Our target is a DUF4263 domain-containing protein from Rhizobium, and this sequence may cover just one domain of it: MERHVRTMLKLREIDRNFKRRSFNDGVYSATFPFVELANDKPVKILKPIYLGQDDPSRILDHGNKWLFTVNRLKQLLPRDIVFAVEGPTGQSSRRRAFQEAIDQFRASDIQVVDATREHELLEAVRS

The site spans helices, strands and loops, mixing charged and hydrophobic side chains. Facing it is an antibody Fv, which starts as: VH: EVQLQQSGAELVKPGASVKLSCKASGYTFTSYRSHWVKQRPGRGLEWIGRINNKTGYIKYNLKFKSKATLTVDKPSSTAYMQLSSLTSEDSAVYYCARGSIKSRDKFDYWGQGTTLTVSS VL: QAVVTQESALTTSPGETVTLTCRSSTGDVDFFYIVNWVQEKPRHLFTGLIGGTDKRVPGVPARFSGSLIGNKAALTITGAQTEDEAIYFCALEHQSIWVFGGGTKLTVL

In silico complex, binder last:
């Protein structure tokens, strides 16, 4: 999914605005594949996240990992954070778990976009 | 009882700025977002933006990003919207609405509206 | 920007079931959308009816329900009453941006 997002950004000639960047609070470290810089300062993060696991608990666990990461590193991260998510198809229990995960992202003011809808992903990146 | 009390009607000249207020009572202000909505006759409702009452994080409708500035004052439980460079197109009724952070921004309570008239 | 489309007007009778719909120009209204339904009565009296797509605001009569039907959001009034005559707006949240529909004027005769 990260590769798909990178290809889409390159086709629109906006990939040069985003760099891979690591953040470390002295104990916890994470790397984000798409960090927009302005005057060498991070101003936006775009993170592709796959949330289509076969098990509802795995969907929630994966979402919670990235929610924890953002909250843990919050003082180092830019305020503008976008999760480009790919959700499950079909099953209602997996859909409910997915909805819970993205609701938790939204509650932390993380913008959620559908990684499969290129036009809307590009609008989130440009905003 | 949950209440959103908006400031009174405004009559202003083109080019001026105005700051509208929305005072909340009856709930924990910092557990919610404040939303702002514009209504013109025959034009329906337009969402202007929202502010997280705890963190101050703002999301604007791009149409209003250069027009509106959202702020909050936590001690008074009051949300504000400043509108700049006013034109006749800004004449409208403006509402604040409460959005729950944990419940998908449910718009359960609305203020009474503030009428803004921009007149030359 | 998304355009959110509602029926401009609907007429029903007391006791009838009526369904108002809400669609987006950007695609099917799915789990990436959050749906709210808001009632406007005269003198700009706005009250929330449904939030989070299908959750009634406390105090809203049980005859109001929200759902997703096909590719649209829906507000269903089961057993419409004369006081339900109002304008009904849907609001769709997609990618942290809320867009209101044009409103449906419901007449109850």
């Amino acid at each position: 999914m990260e590769r798909h997002v990178r290809t889409m950004l390159k086709l629109r000639e906006i990939d040069r605005n985003f760099k891979r960047r690591s953040f470390n609070d002295g104990v916890y470290s994470a790397t984000f594949p798409f960090v927009e810089l302005a005057n060498d300062k991070p101003v936006k993060i775009l993170k592709p996240i796959y949330l289509g696991q076969d098990d509802p608990s795995r969907i929630l666990d994966h979402g919670n990992k990235w929610l924890f990461t953002v909250n843990r590193l919050k003082q180092l991260l830019p305020r503008d954070i976008v999760f480009a998510v790919e959700g499950p198809t079909g099953q209602s229990s997996r859909r409910r778990a997915f909805q819970e995960a993205i609701d938790q992202f939204r509650a932390s003011d993380i913008q959620v976009v559908d990684a499969t809808r290129e036009h809307e992903l590009l609008e989130a990146v440009r905003s | 009882e949950v209440q959103l009390q908006q400031s009174g009607a405004e009559l202003v000249k083109p080019g001026a700025s105005v700051k509208l207020s929305c005072k909340a009572s009856g709930y924990t202000f910092t557990s919610y977002r404040s939303h702002w909505v514009k209504q013109r006759p025959g034009r329906g409702l337009e969402w202007i933006g929202r502010i997280n009452n705890k963190t101050g994080y703002i999301k604007y409708n791009l149409k209003f990003k250069s027009k509106a500035t959202l702020t909050v004052d936590k001690p008074s439980s009051t949300a504000y919207m400043q509108l700049s460079s006013l034109t006749s197109e800004d004449s409208a009724v403006y509402y604040c609405a409460r959005g729950s952070i944990k419940s998908r921004d449910k718009f359960d309570y609305w203020g009474q509206g503030t009428t803004l008239t921009v007149s030359s | 920007q998304a355009v959110v489309t509602q029926e401009s007007a609907l007429t029903t009778s007391p006791g009838e079931t009526v369904t108002l719909t809400c669609r987006s120009s950007t695609g099917d209204v799915d789990f990436f959308y959050i749906v709210n339904w808001v009632q406007e009565k005269p003198r700009h009296l706005f009250t929330g009816l449904i939030g989070g797509t299908d959750k009634r605001v406390p105090g809203v009569p049980a005859r109001f329900s929200g759902s997703l039907i096909g590719n649209k959001a829906a507000l269903t009034i089961t057993g419409a009453q004369t006081e339900d005559e109002a304008i009904y707006f849907c609001a769709l949240e997609h990618q942290s941006i809320w867009v209101f529909g044009g409103g449906t004027k419901l007449t109850v005769l």

Binder residues carry H: or L: for the heavy or light chain, and target residues have no prefix. Numbering is sequential along each chain. Every structure and outcome you will meet is computed, with nothing measured. Each step is compared with the reference, the best design so far.

## Step 1

We begin with H:p.Arg33Lys and L:p.Asp28Thr. H:Arg33 forms a salt bridge with Asp109 and hydrogen-bonds to the Arg106 backbone, while L:Asp28 has no lasting contact.

Predicted binding is far weaker, and we keep the starting design. No reliable pose emerges. Perhaps lysine cannot span both partners as arginine's broad tip does, though the light-chain change may contribute.

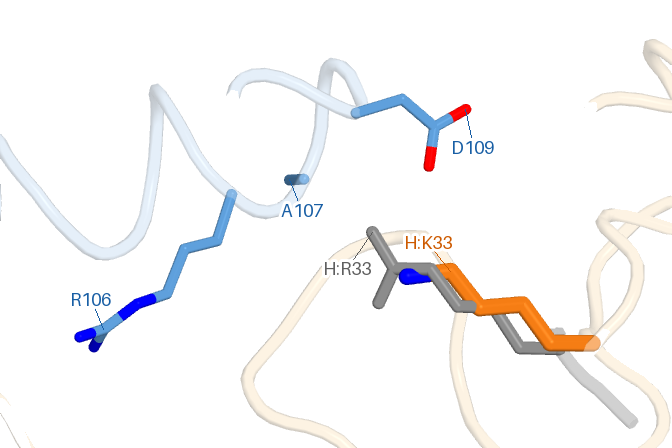
H:p.Arg33Lys beside Arg106, Ala107 and Asp109, with the old side chain gray, the new one orange and target residues blue. These views use one predicted model apiece and draw its polar contacts as dashes; the text follows the consensus of the predictions, so the two can differ.

## Step 2

Next come H:p.Thr55Glu, H:p.Tyr57Arg and L:p.His94Asn. The threonine's backbone hydrogen-bonds to Arg79, the tyrosine rests against Arg79 and Asp109, and the histidine packs against and hydrogen-bonds to Glu120.

Predicted affinity is lower. Salt bridges appear from H:Glu55 to Lys74 and from H:Arg50 to Asp109, but H:Glu55 also sits near the negative Asp109. That repulsion, with lost packing against Arg79 and Glu120, may outweigh the gains.

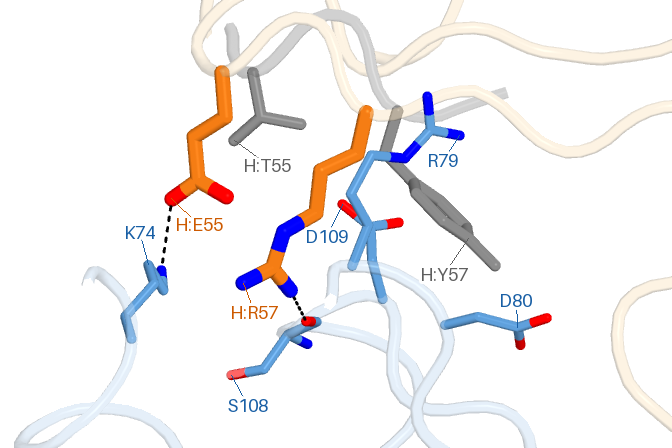
H:p.Tyr57Arg and H:p.Thr55Glu with Lys74, Arg79, Asp80 and Asp109.

## Step 3

H:p.Asn52Met replaces an asparagine that nestles against Asp109 and hydrogen-bonds to it.

This change is predicted to destabilize the complex greatly. We have no trustworthy pose to inspect, but a longer, nonpolar side chain probably cannot replace the amide's bond.

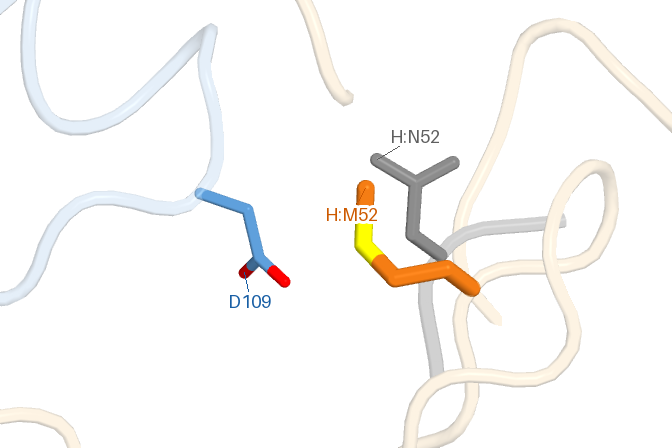
H:p.Asn52Met next to Asp109.

## Step 4

Now consider L:p.Phe31Glu and L:p.Gln95Leu. The phenylalanine lies against Arg95 and Phe98. The glutamine touches Val113, hydrogen-bonds to Glu120, and bonds to Gln111 through its own backbone.

Predicted affinity is higher, and this becomes the reference. L:Glu31 forms a salt bridge with Arg95. L:Leu95 keeps the backbone bond and packs against Val113, Glu120 and Glu123. Charge pairing, nonpolar packing or both could be responsible.

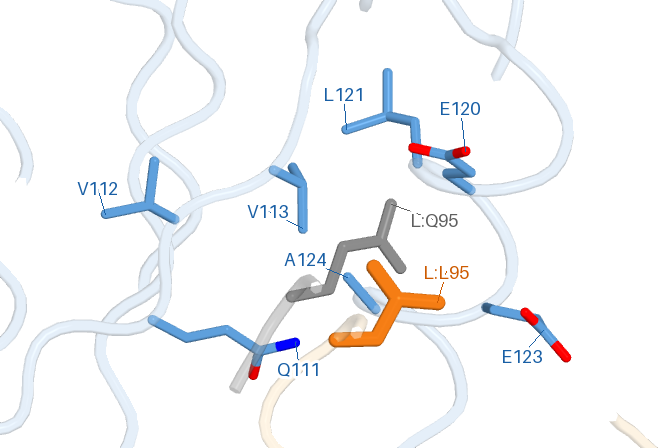
L:p.Gln95Leu among Gln111, Val113, Glu120 and Glu123.

## Step 5

H:p.Asp105Ile alters a CDR-H3 residue with no persistent target contact.

The change is predicted to stabilize the complex, so we carry it forward. Isoleucine finds no steady partner either, although H:Thr55 gains a hydrogen bond to Asp109. The benefit may be indirect, perhaps through loop shape.

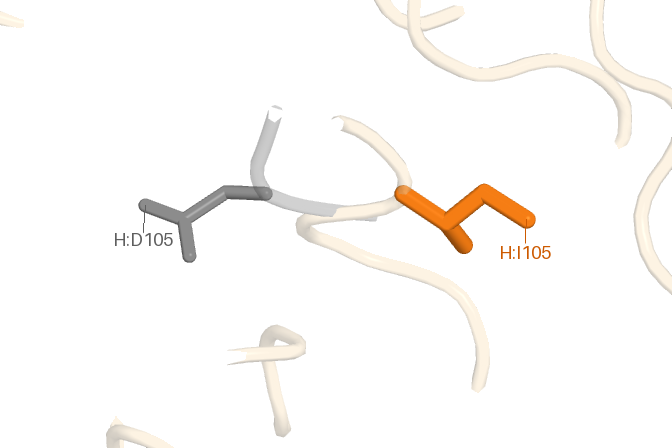
H:p.Asp105Ile, with the old binder overlaid on the new pose and no target residue near enough to draw.

## Step 6

Here we combine H:p.Tyr57Ser, L:p.Glu31His and L:p.Phe32Val. The tyrosine contacts Arg79 and Asp109, and the glutamate pairs with Arg95 and touches Phe98. The phenylalanine sits among Val85, Phe98, Val112, Val113 and Asp114.

Predicted binding is much weaker. L:Val32 no longer reaches Val85, Val112 or Val113, L:His31 packs without a salt bridge, and H:Ser57 loses Arg79. An underfilled hydrophobic patch is one plausible cause.

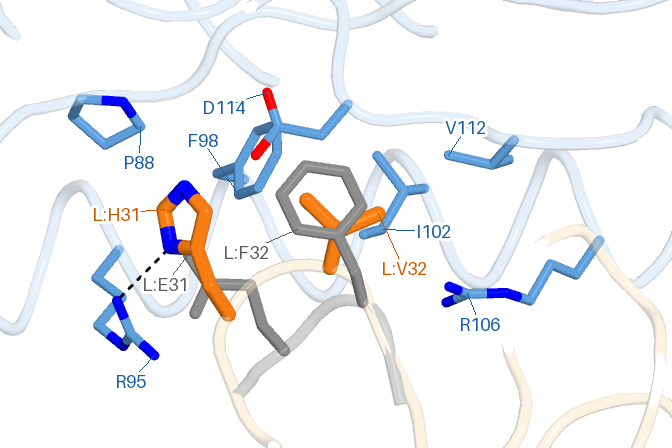
L:p.Phe32Val and L:p.Glu31His with Arg95, Phe98, Val112 and Asp114.

## Step 7

Take H:p.Gly56Asp, H:p.Lys106Ser and L:p.Val29Ile. The glycine only grazes Arg79, and the others have no regular target partner.

Predicted binding is stronger, and all three enter the reference. Their own contacts stay much the same. Elsewhere, H:Lys59 hydrogen-bonds to Gln111, a backbone bond to Arg106 passes from L:Phe32 to L:Glu31, and H:Arg104 is no longer close to Arg106. Reduced repulsion may help, but no single change can take the credit.

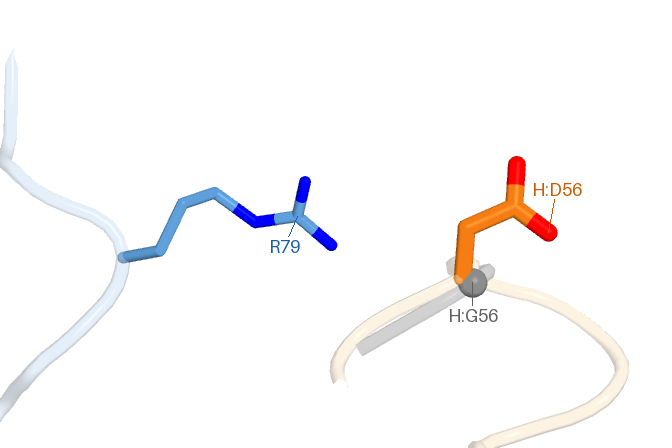
H:p.Gly56Asp near Arg79.

## Step 8

With H:p.Arg104Lys, we exchange an arginine that leans on Gln99 and Asp103 and forms a salt bridge with the latter.

Predicted affinity is about the same, so the reference stays. Lysine lets go of Gln99 but keeps the salt bridge, suggesting that either positive side chain serves here.

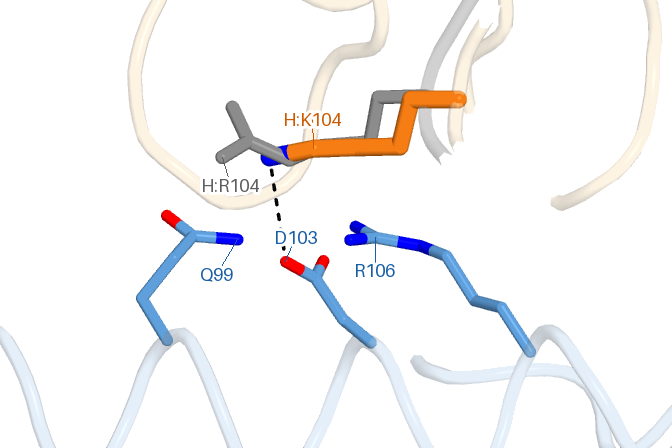
H:p.Arg104Lys with Gln99, Asp103 and Arg106.

## Step 9

What about H:p.Arg104Tyr with L:p.Phe32Pro? The arginine pairs with Asp103, and the phenylalanine covers the patch around Phe98.

Together they are predicted to destabilize the complex severely, and the binder cannot be placed with confidence. Tyrosine lacks the charge, while proline removes the aromatic ring and constrains the backbone. Either could matter.

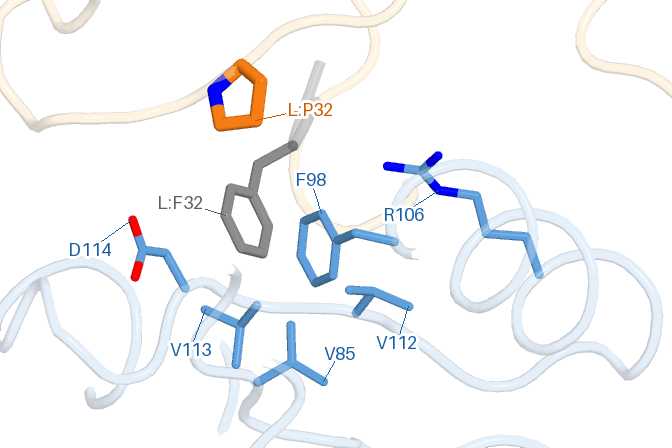
L:p.Phe32Pro, with the variant overlaid on the earlier pose, near Val85, Phe98 and Val112.

## Step 10

We turn to H:p.Asn52His, L:p.Leu95Ser and L:p.Ser96Thr. The asparagine bonds to Asp109. The leucine contacts Gln111, Val113, Glu120 and Glu123, and the serine rests on Gln111.

The result is a far lower predicted affinity. H:His52 merely brushes Asp109, and L:Ser95 skims the strand from Gln111 to Val113, while L:Thr96 retains its contact. The losses at the first two positions seem the likelier causes.

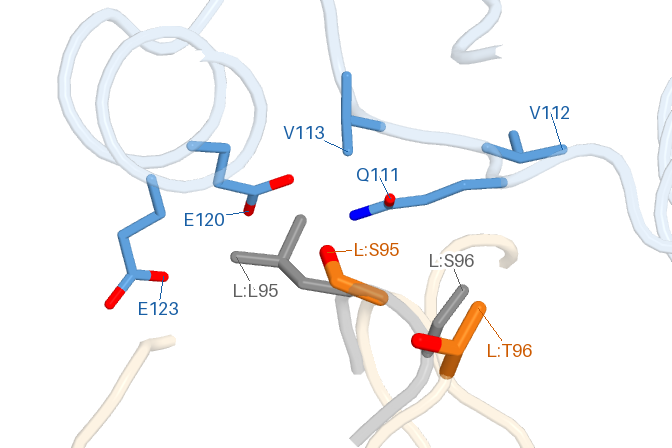
L:p.Leu95Ser and L:p.Ser96Thr facing Gln111, Val113, Glu120 and Glu123.

## Step 11

H:p.Ile101Phe and L:p.Phe32Met change the isoleucine lying on Ala107 and the ring covering the Phe98 patch.

Predicted binding comes out much weaker. H:Phe101 hardly reaches Ala107, and L:Met32 picks up Ile102 but loses Val85 and Asp114. H:Arg104 also approaches the positive Arg106. Both replacements are hydrophobic, so shape probably matters as well.

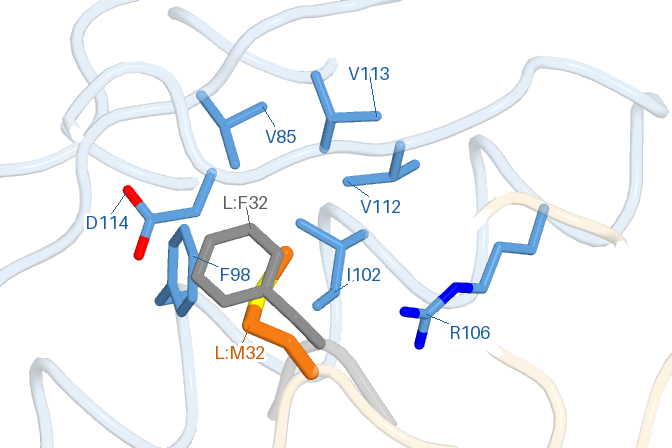
L:p.Phe32Met amid Val85, Phe98, Ile102, Val112 and Asp114.

## Step 12

In CDR-H2 we have H:p.Asn52Ala and H:p.Tyr57Glu. Both old residues contact Asp109, and the tyrosine also touches Arg79 and hydrogen-bonds to Asp80.

Predicted affinity is far lower. Neither replacement holds a contact, and H:Arg33, H:Thr55 and H:Lys59 lose hydrogen bonds. The heavy chain's polar network appears to loosen, despite a new salt bridge between L:Lys55 and Asp103.

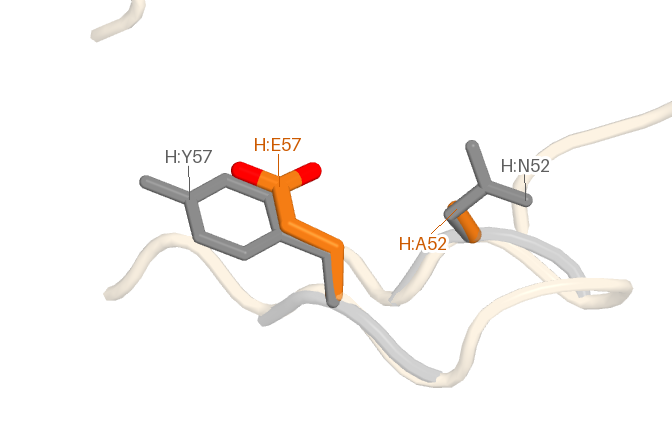
H:p.Tyr57Glu and H:p.Asn52Ala, with the old binder overlaid on the new pose and no target residue within drawing range.

## Step 13

In the same loop come H:p.Thr55Ser and H:p.Asp56Thr. The threonine hydrogen-bonds to Asp109 and, by its backbone, to Arg79, which the aspartate just grazes.

Predicted binding is essentially unchanged, and we keep the reference. The contacts persist, presumably because serine preserves the hydroxyl and its neighbour is peripheral.

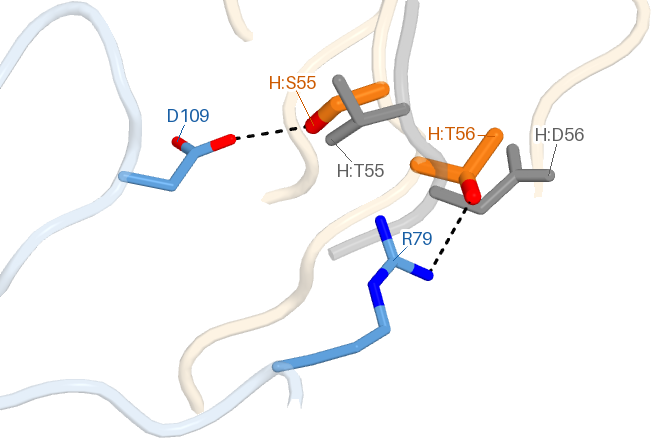
H:p.Thr55Ser and H:p.Asp56Thr beside Arg79 and Asp109.

## Step 14

Now take H:p.Arg33Gly, H:p.Asn52Tyr and H:p.Tyr57Lys. All the old residues meet Asp109, with the arginine also reaching Arg106, and the tyrosine Arg79 and Asp80.

This set is predicted to destabilize the complex greatly. None of the replacements engages the target steadily, and H:Thr55 and H:Lys59 lose their bonds. Dismantling the cluster around Asp109 is the likely reason.

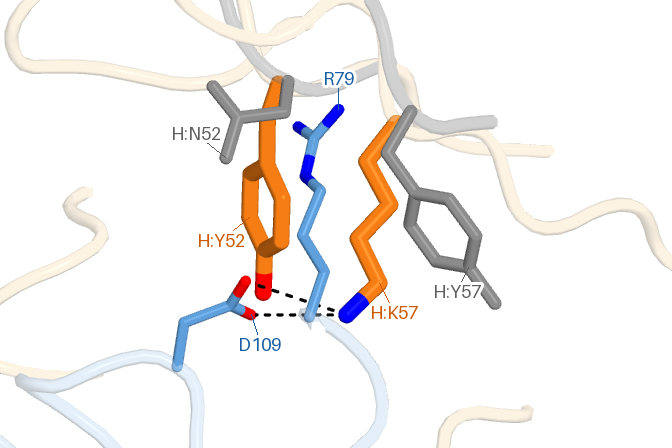
H:p.Tyr57Lys and H:p.Asn52Tyr near Arg79 and Asp109, with the old binder overlaid on the new pose.

## Step 15

H:p.Ile101Val trims a carbon from the side chain resting on Ala107.

Predicted affinity holds about level, leaving the reference in place. Valine still reaches Ala107, so the extra carbon seems dispensable.

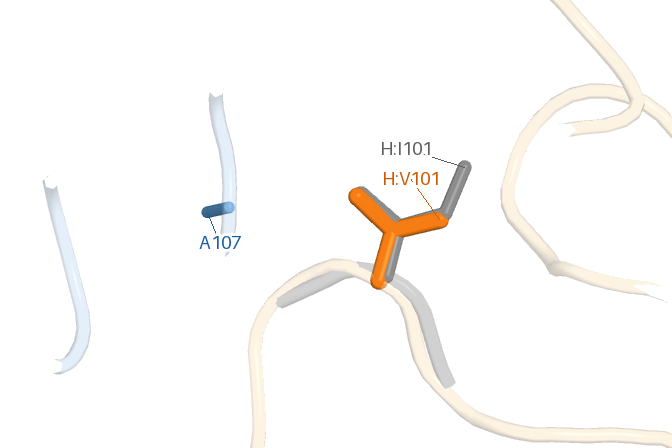
H:p.Ile101Val next to Ala107.

## Step 16

Consider H:p.Arg33Tyr with H:p.Thr55Asp. Both old residues bond to Asp109, the arginine also to Arg106 and the threonine to Arg79.

Predicted binding is weaker. H:Tyr33 hydrogen-bonds to Asp109 and H:Asp55 pairs with Arg79, but neighbouring residues lose packing against Asp109 and Ala107. The new bonds apparently cannot make up for that and for the arginine's lost salt bridge.

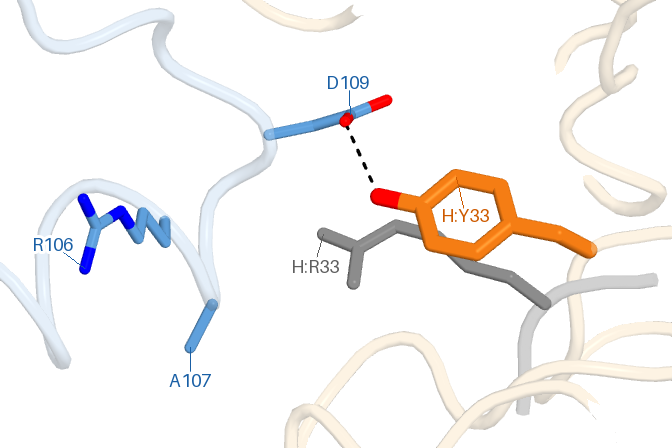
H:p.Arg33Tyr with Arg106, Ala107 and Asp109.

## What the target wants

The best design overall comes from step 7 and includes the changes from steps 4 and 5. Its interface is modelled with confidence, and its predicted affinity is far higher than at the start. Here is its sequence: VH: EVQLQQSGAELVKPGASVKLSCKASGYTFTSYRSHWVKQRPGRGLEWIGRINNKTDYIKYNLKFKSKATLTVDKPSSTAYMQLSSLTSEDSAVYYCARGSIKSRISFDYWGQGTTLTVSS VL: QAVVTQESALTTSPGETVTLTCRSSTGDIDEFYIVNWVQEKPRHLFTGLIGGTDKRVPGVPARFSGSLIGNKAALTITGAQTEDEAIYFCALEHLSIWVFGGGTKLTVL

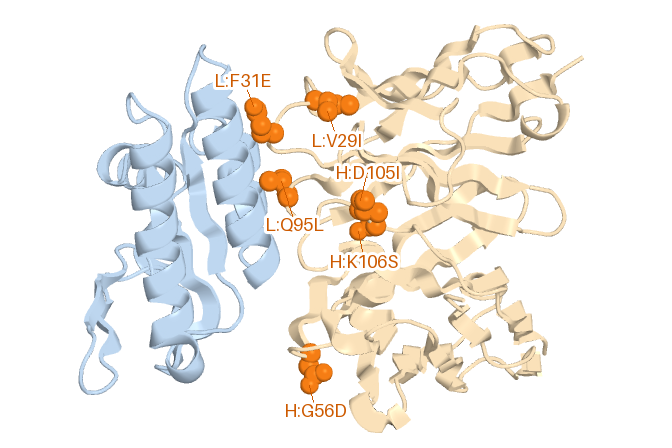
The whole final complex, with the target pale blue, the binder pale orange and side chains that differ from the start as orange spheres.

On the heavy chain, the predictions favor a polar cluster around Asp109: arginine at H:33, a small amide at H:52, a hydroxyl at H:55 and tyrosine at H:57. The evidence is cleanest for H:Asn52, the only one of these changed alone. Nearby, they accept isoleucine or valine at H:101 against Ala107, and arginine or lysine at H:104 opposite Asp103.

On the light chain, they favor phenylalanine at L:32 on the hydrophobic patch, glutamate at L:31 facing Arg95, and leucine at L:95 against Val113, though each preference rests on combined changes.

They argue against stripping Asp109 of its partners, placing an acid at H:55, or shrinking or reshaping the side chain at L:32. In these models, a new salt bridge is no assurance of improvement when the established contacts give way.